User: Which surface of the HPt domain-containing protein from Microvirgula does this nanobody cover?

Target: MPGMKDLLFSPVLPLSRAAIPVLFLQVFEQTMRDDMRSLQTAIRLGSRLAILHHAHRMKGVLAIVESAPGVRLCTAIERLAEERRHPARMAALADALECCLFSTWEGRE

Starting nanobody: DVQLVESGGGLVQPGGSLRLSCAASGFTFEDSAMGWFRQAPGKEREFIGAIGILDIQLFYAISEKGRFTISRDNSKNTLYLQMNSLRPEDTAVYYCAKLRTHRINRRSEYIYWGQGTLVTVSS

Computed backbone of the complex, before any changes:
């Protein structure tokens, strides 16, 4: 079980629960999980336009919540998709994004 | 074979600084996710922080906020831990670790470890 010393500080999603209504957090998390799933599926299928679509949508939301690292990860995915390069690297970036968006210590969502 | 060798440990006064190094081989270094842990006598191994792909994923244990900085030099296949404002409670064996994946928040994925380097913070 994570204690105070085991809490991870992630700059990708700096939202405070106290600053955001609980219902908004639930919708936000579900929407981001759905987008993340769709992005990962698009990468597996090699669907360039779908990759760009989902990464751009996620980048917009992450910019609104002021996640500069999240925006940088989405931007890197978009550039690789535009260049039609390194599908394995896109998958690794998407895995990293998923980890940072939903990170808890011990590998929870 | 993945090999990780830590160095740079030693005796340092409270308030001092040390930079630890982790020389890595046997894998593609620049895309790998890696982390630092420490183990004080009689305690469980404690997560310090990690660095991931593109050097974008940076996670730190909240108790180490502001004092420790993780970085790496991909041209030298070396991971670093810069430790400042050291305290006696920082005395521990420090380990670098490599994940198989990029899920740096999963303790079970840290499966490659070095042998450690001892840091002693004492007057």
């Amino acid at each position: 079980m994570p204690g105070m010393k085991d809490l991870l500080f992630s700059p990708v999603l700096p939202l405070s629960r106290a600053a955001i209504p609980v219902l908004f957090l639930q919708v936000f998390e579900q929407t981001m999980r759905d987008d993340m799933r769709s992005l990962q599926t698009a990468i597996r299928l090699g669907s360039r336009l779908a990759i760009l679509h989902h990464a751009h949508r996620m980048k917009g939301v992450l910019a609104i919540v002021e996640s500069a690292p999240g925006v940088r990860l989405c931007t890197a995915i978009e550039r690789l998709a535009e260049e039609r390069r390194h599908p394995a690297r896109m998958a690794a970036l998407a895995d990293a994004l998923e980890c940072c968006l939903f990170s808890t210590w011990e590998g929870r969502e | 074979d993945v090999q990780l060798v830590e160095s740079g440990g030693g005796l340092v006064q409270p308030g001092g600084s040390l930079r630890l190094s982790c020389a890595a081989s046997g894998f593609t270094f620049e895309d790998s996710a890696m982390g630092w842990f420490r183990q004080a006598p009689g305690k469980e191994r404690e997560f310090i922080g990690a660095i991931g792909i593109l050097d974008i994923q940076l996670f730190y244990a909240i108790s180490e906020k502001g004092r420790f900085t993780i970085s790496r030099d991909n041209s030298k296949n070396t991971l670093y831990l810069q430790m400042n404002s050291l305290r006696p409670e920082d005395t521990a064996v420090y380990y670098c670790a490599k994940l198989r994946t990029h899920r740096i928040n999963r303790r079970s994925e840290y499966i490659y470890w070095g042998q450690g380097t001892l840091v002693t913070v004492s007057s």

Model: It covers a largely helical face and the adjoining loops, where hydrophobic and charged side chains mingle. All structures and binding effects here come from computation, not measurement. Numbering runs sequentially along each chain, without an antibody scheme. Substitutions are in the binder, and each design is compared with the template, the best design so far.

User: Asp31 in CDR1 forms a salt bridge with target Arg89. Is p.Asp31Gly an upgrade?

Model: No, a predicted downgrade. No reliable binding pose emerges, plausibly because glycine has no charge to pair with the arginine.

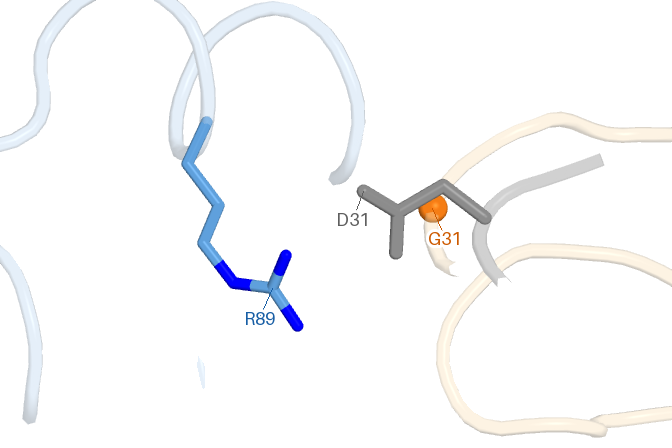
The p.Asp31Gly site with target Arg89, showing the old side chain in gray, the new in orange and target residues in blue. The close-ups each come from a single predicted structure, whose polar contacts are dashed; the description keeps to bonds found in a majority of the models.

User: His102 in CDR3 rests against target Ala92. Would p.His102Gln loosen the binder's grip?

Model: No, its modelled grip tightens, and this becomes the template. Gln102 reaches target Ala92, Asp95 and Ala96, suggesting that a flexible polar chain fits this helix better than a ring.

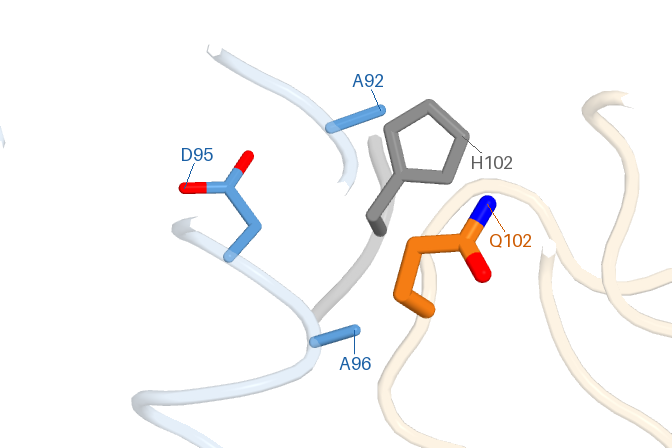
The p.His102Gln site with target Ala92, Asp95 and Ala96.

User: In CDR2, Ile56 touches target Arg72 and Leu73, and Gln57 touches target Ala96, part of Gln102's patch. Would p.Ile56Val, p.Gln57Val and p.Gln102Asn together make the complex more or less stable?

Model: About equally stable in the prediction, so the template stays. Val56 meets target Pro69 and Leu73, Val57 grazes target Cys100, and Asn102 keeps only target Ala96. The binder shifts, and new contacts from its Ile53 and Leu54 may offset the shorter side chains.

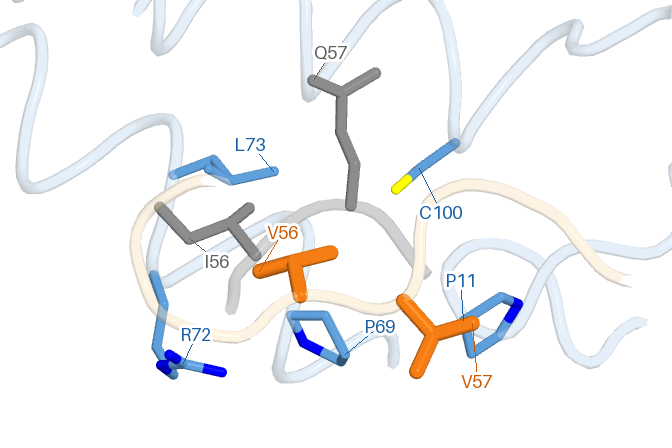
The p.Ile56Val and p.Gln57Val sites with target Pro69, Arg72, Leu73 and Cys100.

User: Gln102 lies against target Ala92, Asp95 and Ala96. Is binding worse or better with p.Gln102Tyr?

Model: Worse, by prediction. Tyr102 keeps target Asp95 and Ala96 but loses Ala92, and the binder's Phe47 and Phe59 leave target Phe9. The bulky ring may force a less favorable seating.

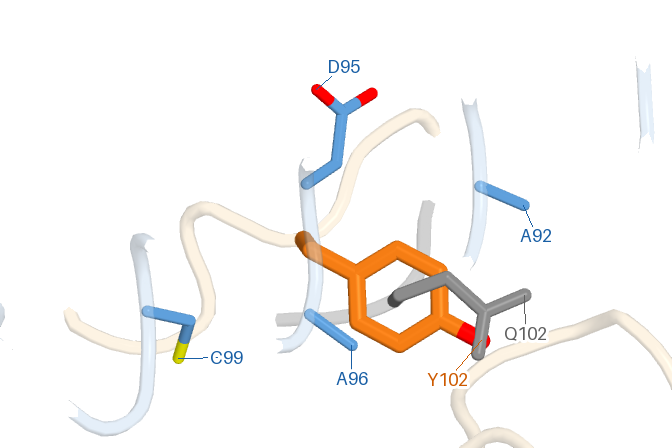
The p.Gln102Tyr site with target Ala92, Asp95, Ala96 and Cys99.

User: Arg107 in CDR3 touches target Asp6 and Leu8, with a backbone hydrogen bond to the former. Does p.Arg107Ser improve binding?

Model: No, it is a predicted regression. The binder shifts and Ser107 finds no lasting contact, perhaps being too short to lie along that target segment.

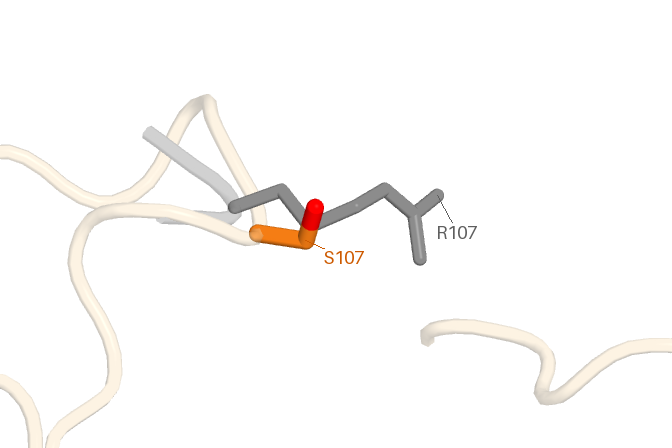
The binder's p.Arg107Ser site.

User: Is p.Arg107Asn, replacing that same contact with target Asp6 and Leu8, an upgrade?

Model: No, a computed downgrade. Asn107 also fails to engage, so arginine's reach or positive charge probably matters near the target's aspartate.

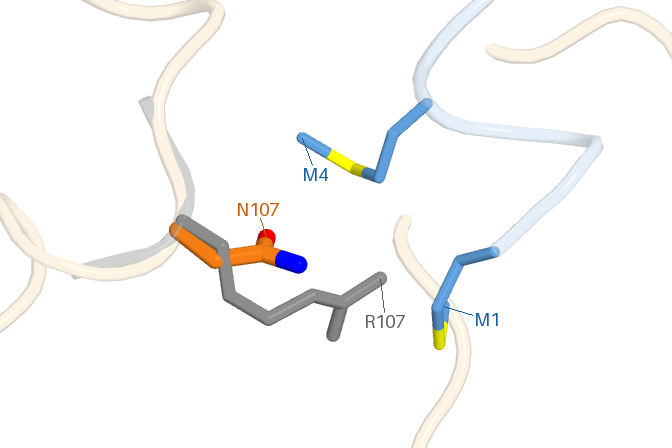
The p.Arg107Asn site with target Met1 and Met4.

User: In CDR3, Ile104 and Asn105 touch target Phe9, and Tyr110 touches target Leu8. Asn105 also hydrogen-bonds to target Ser103 and, backbone to backbone, target Leu8. Would p.Ile104Thr, p.Asn105Ile and p.Tyr110Phe together cost grip?

Model: No, predicted grip stays about the same, and the template is kept. In a shifted pose, Thr104 brushes target Cys99 and Ser103, Ile105 meets target Cys99 and Trp105, and Phe110 meets that tryptophan too. Hydrophobic packing may compensate for the lost hydrogen bonds.

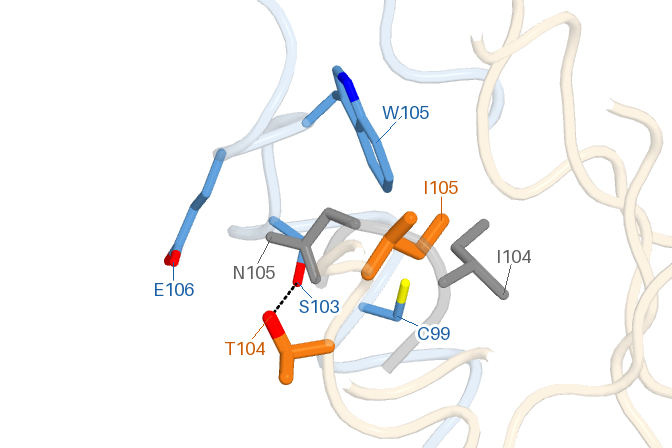
The p.Asn105Ile and p.Ile104Thr sites with target Cys99, Ser103 and Trp105.

User: With p.Asn105Gly alone replacing that link to target Leu8, Phe9 and Ser103, is the complex more or less stable?

Model: More stable, as modelled, and this becomes the template. Gly105 only skims target Cys99, Thr104 and Trp105, but the binder resettles: Ile53 gains target Arg89, while Leu54 gains target Leu93 and a backbone hydrogen bond to target Arg72. Removing the asparagine may let CDR2 sit better against the helices.

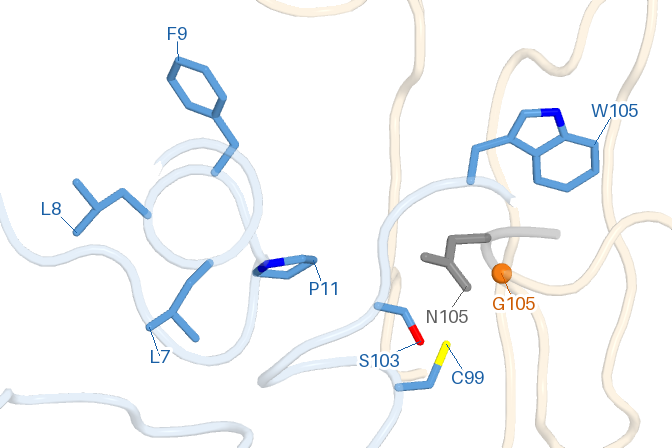
The p.Asn105Gly site with target Leu8, Phe9, Cys99, Ser103 and Trp105.

User: Gln57 now has no consistent target contact. Is binding worse or better with p.Gln57Val?

Model: Predicted binding is worse. Val57 has no steady partner either, and the shifted binder even gains contacts elsewhere, so the contacts do not explain this result.

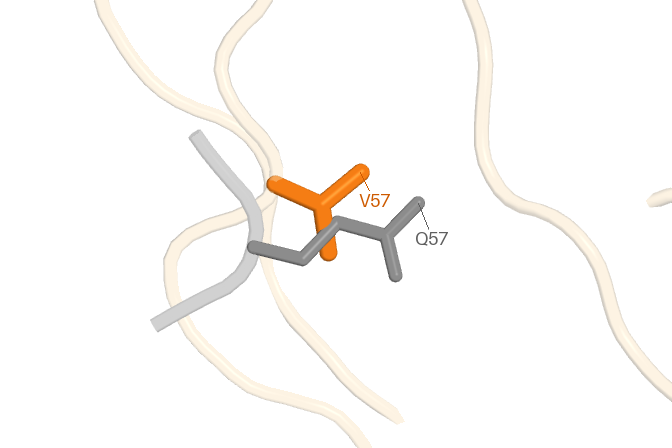
The binder's p.Gln57Val site.

User: Arg106 in CDR3 just grazes target Trp105. Is p.Arg106Gly an improvement?

Model: No, a large predicted regression, with no dependable pose. Such a light contact hardly explains it; a second consecutive glycine may leave the loop too floppy.

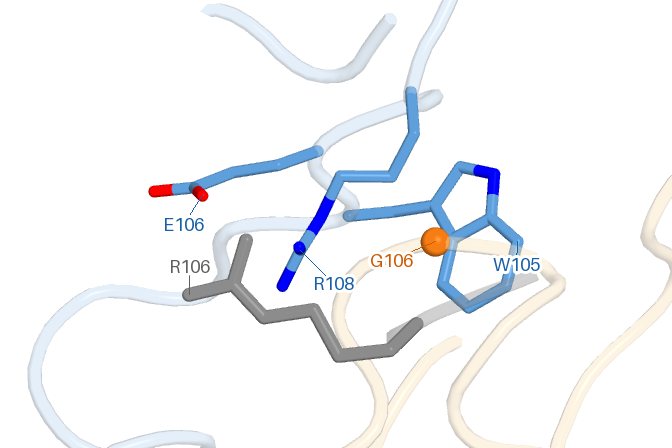
The p.Arg106Gly site with target Trp105, Glu106 and Arg108.

User: Tyr110 now leans on target Trp105. Is p.Tyr110Phe an upgrade?

Model: No, a modelled downgrade. The binder moves and Phe110 loses that contact. The hydroxyl may help position the ring in this template, although phenylalanine does reach the tryptophan in the earlier combined design.

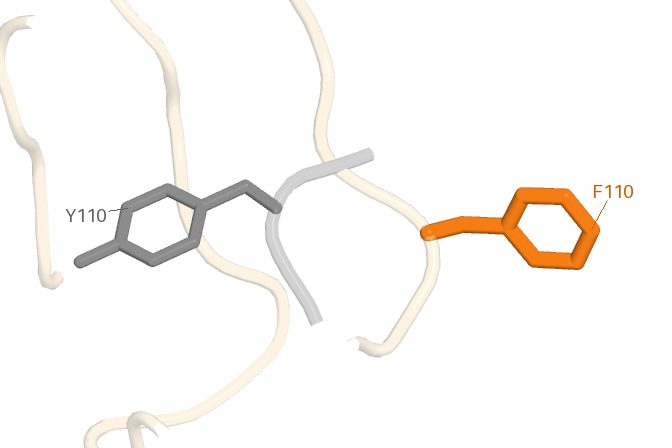
The binder's p.Tyr110Phe site.

User: Would p.Gln57Met, replacing the glutamine that has no steady target partner, loosen the grip?

Model: Yes, the grip is expected to loosen. Met57 finds no partner and the pose shifts. Contacts give no clear reason, though this position may prefer a polar side chain.

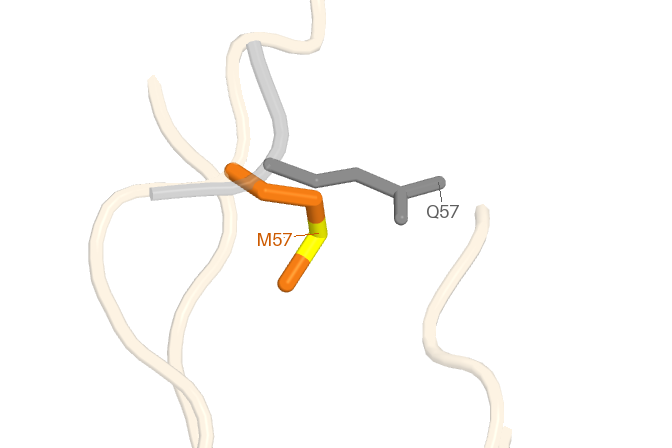
The binder's p.Gln57Met site.

User: Gln102 currently touches target Ala92 and Ala96. Would p.Gln102Thr make the complex more or less stable?

Model: Far less stable in the prediction, with no convincing pose. Threonine is short and branches near the backbone, so it probably cannot match glutamine's reach along the helix.

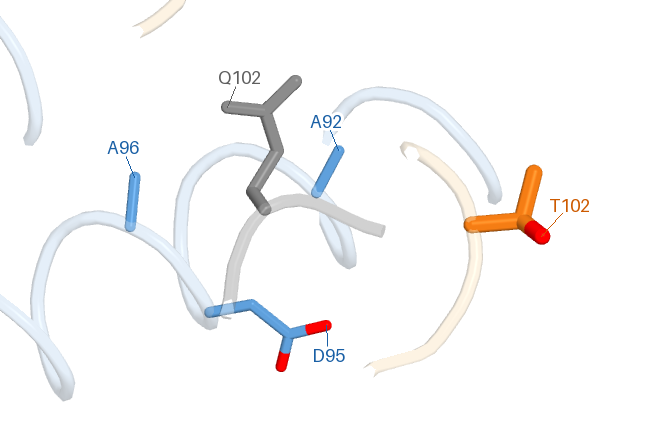
The p.Gln102Thr site with target Ala92, Asp95 and Ala96.

User: Returning to Tyr110 against target Trp105, is binding worse or better with p.Tyr110Ala?

Model: Much worse, as computed, and the binder cannot be placed reliably. Losing the whole ring likely removes both aromatic packing and support for CDR3, consistent with phenylalanine's milder penalty.

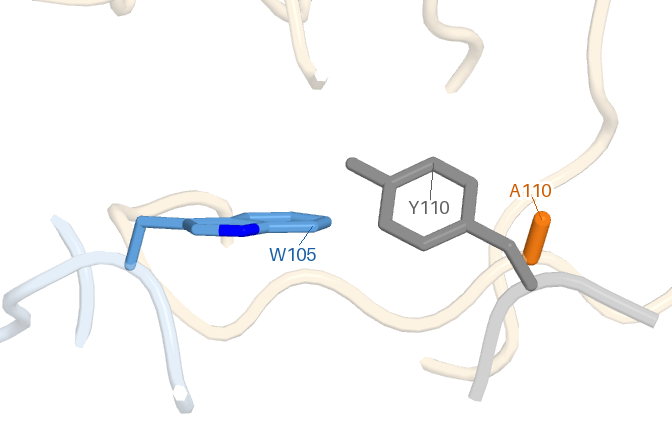
The p.Tyr110Ala site with target Trp105.

User: Ile53 touches target Arg89 and Leu93, Phe59 has no steady partner, and Gln102 touches target Ala92 and Ala96. Do p.Ile53Tyr, p.Phe59Asn and p.Gln102Lys together improve binding?

Model: No, they bring a large predicted regression, without a trustworthy pose. Bulk, polarity and charge change at once, so no single substitution can be blamed.

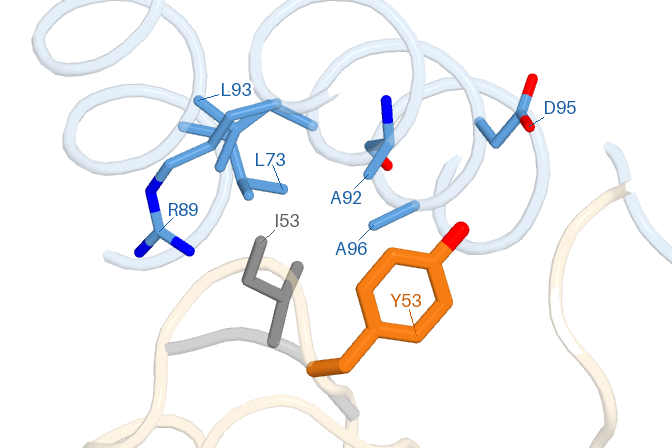
The p.Ile53Tyr site with target Leu73, Arg89, Ala92 and Leu93.

User: Is p.Ile53Trp alone, at that contact with target Arg89 and Leu93, an upgrade?

Model: No, a steep computed downgrade. No reliable pose remains, which suggests that the space against this helix accepts isoleucine but not a large aromatic ring.

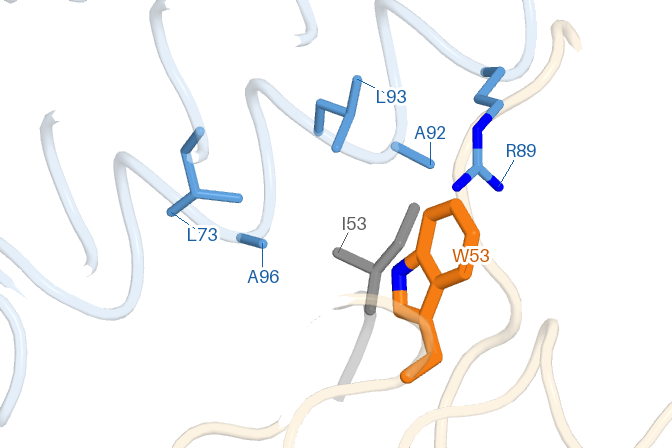
The p.Ile53Trp site with target Leu73, Arg89 and Leu93.

User: Gln57 still lacks a regular target contact. Would p.Gln57Pro cost grip?

Model: Yes, predicted grip loosens sharply. Pro57 makes no lasting contact and the binder shifts. Proline restricts the backbone and removes its amide hydrogen, so it may distort CDR2.

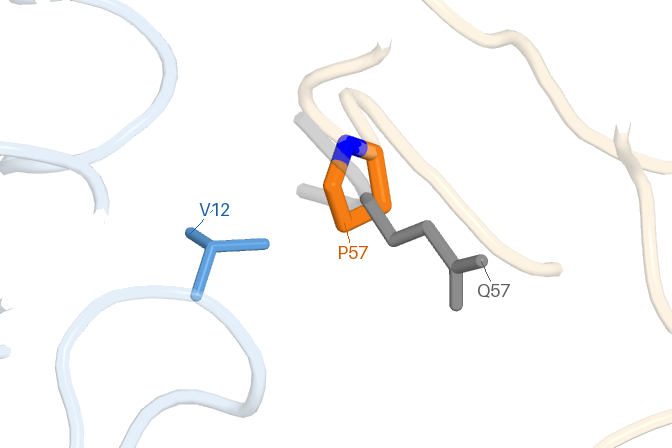
The p.Gln57Pro site with target Val12.

User: Gly52 in CDR2 has no steady contact. Ile104 and Gly105 brush target Cys99 and Trp105, and Gly105 also grazes target Thr104. With p.Gly52Leu, p.Ile104Thr and p.Gly105Val, is the complex more or less stable?

Model: More stable by prediction, and all three enter the template. In the adjusted pose, Leu52 lies against target Ala96 and Cys99, Val105 meets target Trp105, and Thr104 skims target Cys99 and Ser103. The binder's Arg103 also gains target Glu98. Added hydrophobic packing is a plausible reason, though the credit cannot be divided.

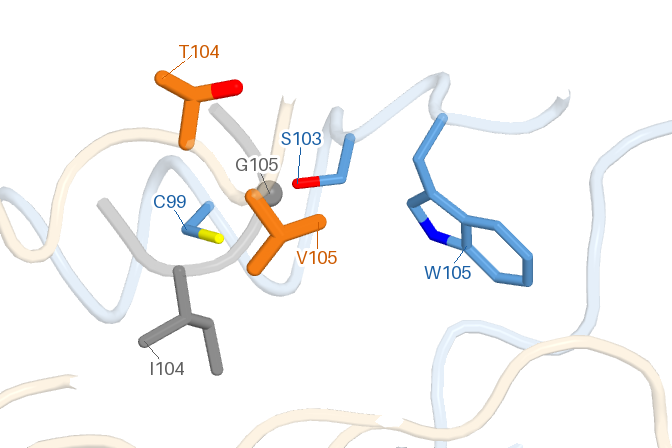
The p.Gly105Val and p.Ile104Thr sites with target Cys99, Ser103 and Trp105.

User: Phe59 now touches target Leu8, Arg103 meets target Glu98 and forms a salt bridge with target Asp95, and Arg107 has no steady partner. Is binding worse or better with p.Phe59His, p.Arg103Leu and p.Arg107Asp?

Model: Far worse in the prediction, with no dependable pose. Losing positive charge beside an acidic patch is a likely contributor, but the substitutions are not separated.

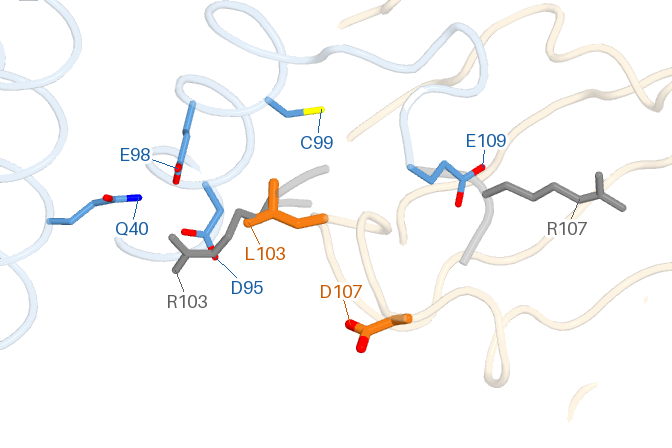
The p.Arg103Leu and p.Arg107Asp sites with target Asp95, Glu98 and Glu109.

User: Which design ranks highest overall?

Model: The one carrying p.Gly52Leu, p.His102Gln, p.Ile104Thr and p.Asn105Val relative to the start. Its predicted binding is far better than the starting nanobody's, with moderate confidence in the interface.

Its sequence: DVQLVESGGGLVQPGGSLRLSCAASGFTFEDSAMGWFRQAPGKEREFIGAILILDIQLFYAISEKGRFTISRDNSKNTLYLQMNSLRPEDTAVYYCAKLRTQRTVRRSEYIYWGQGTLVTVSS

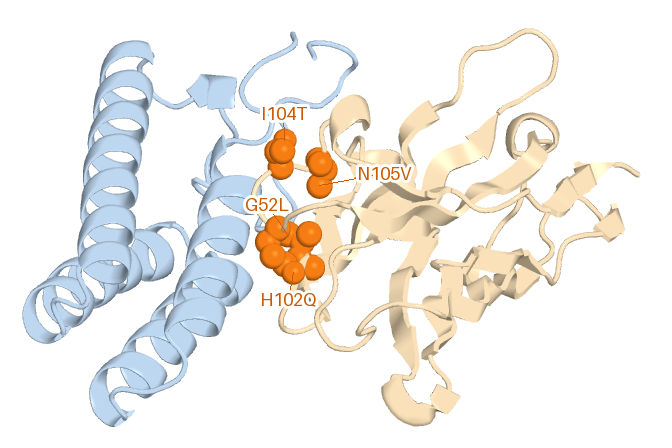
The whole final complex, with the target pale blue, the binder pale orange and side chains that differ from the start as orange spheres.

User: What does this target want from a binder?

Model: The predictions favor aliphatic CDR2 side chains against its helices: Leu52 on target Ala96 and Cys99, Ile53 on target Arg89 and Leu93, and Leu54 and Ile56 around target Leu73. They favor a slender, polar Gln102 along target Ala92, Asp95 and Ala96, and complementary charges, with Asp31 facing target Arg89 and Arg103 facing target Asp95. Target Trp105 takes hydrophobic neighbors, here the binder's Phe47, Tyr60 and Val105. Several of these preferences rest only on modelled contacts or combined substitutions.

The predictions also favor keeping the binder's Gln57, Arg106, Arg107 and Tyr110, even where their contacts are light or depend on the pose. They argue against large rings at binder position 53, rings or threonine at 102, proline at 57, and stripping the arginines from CDR3.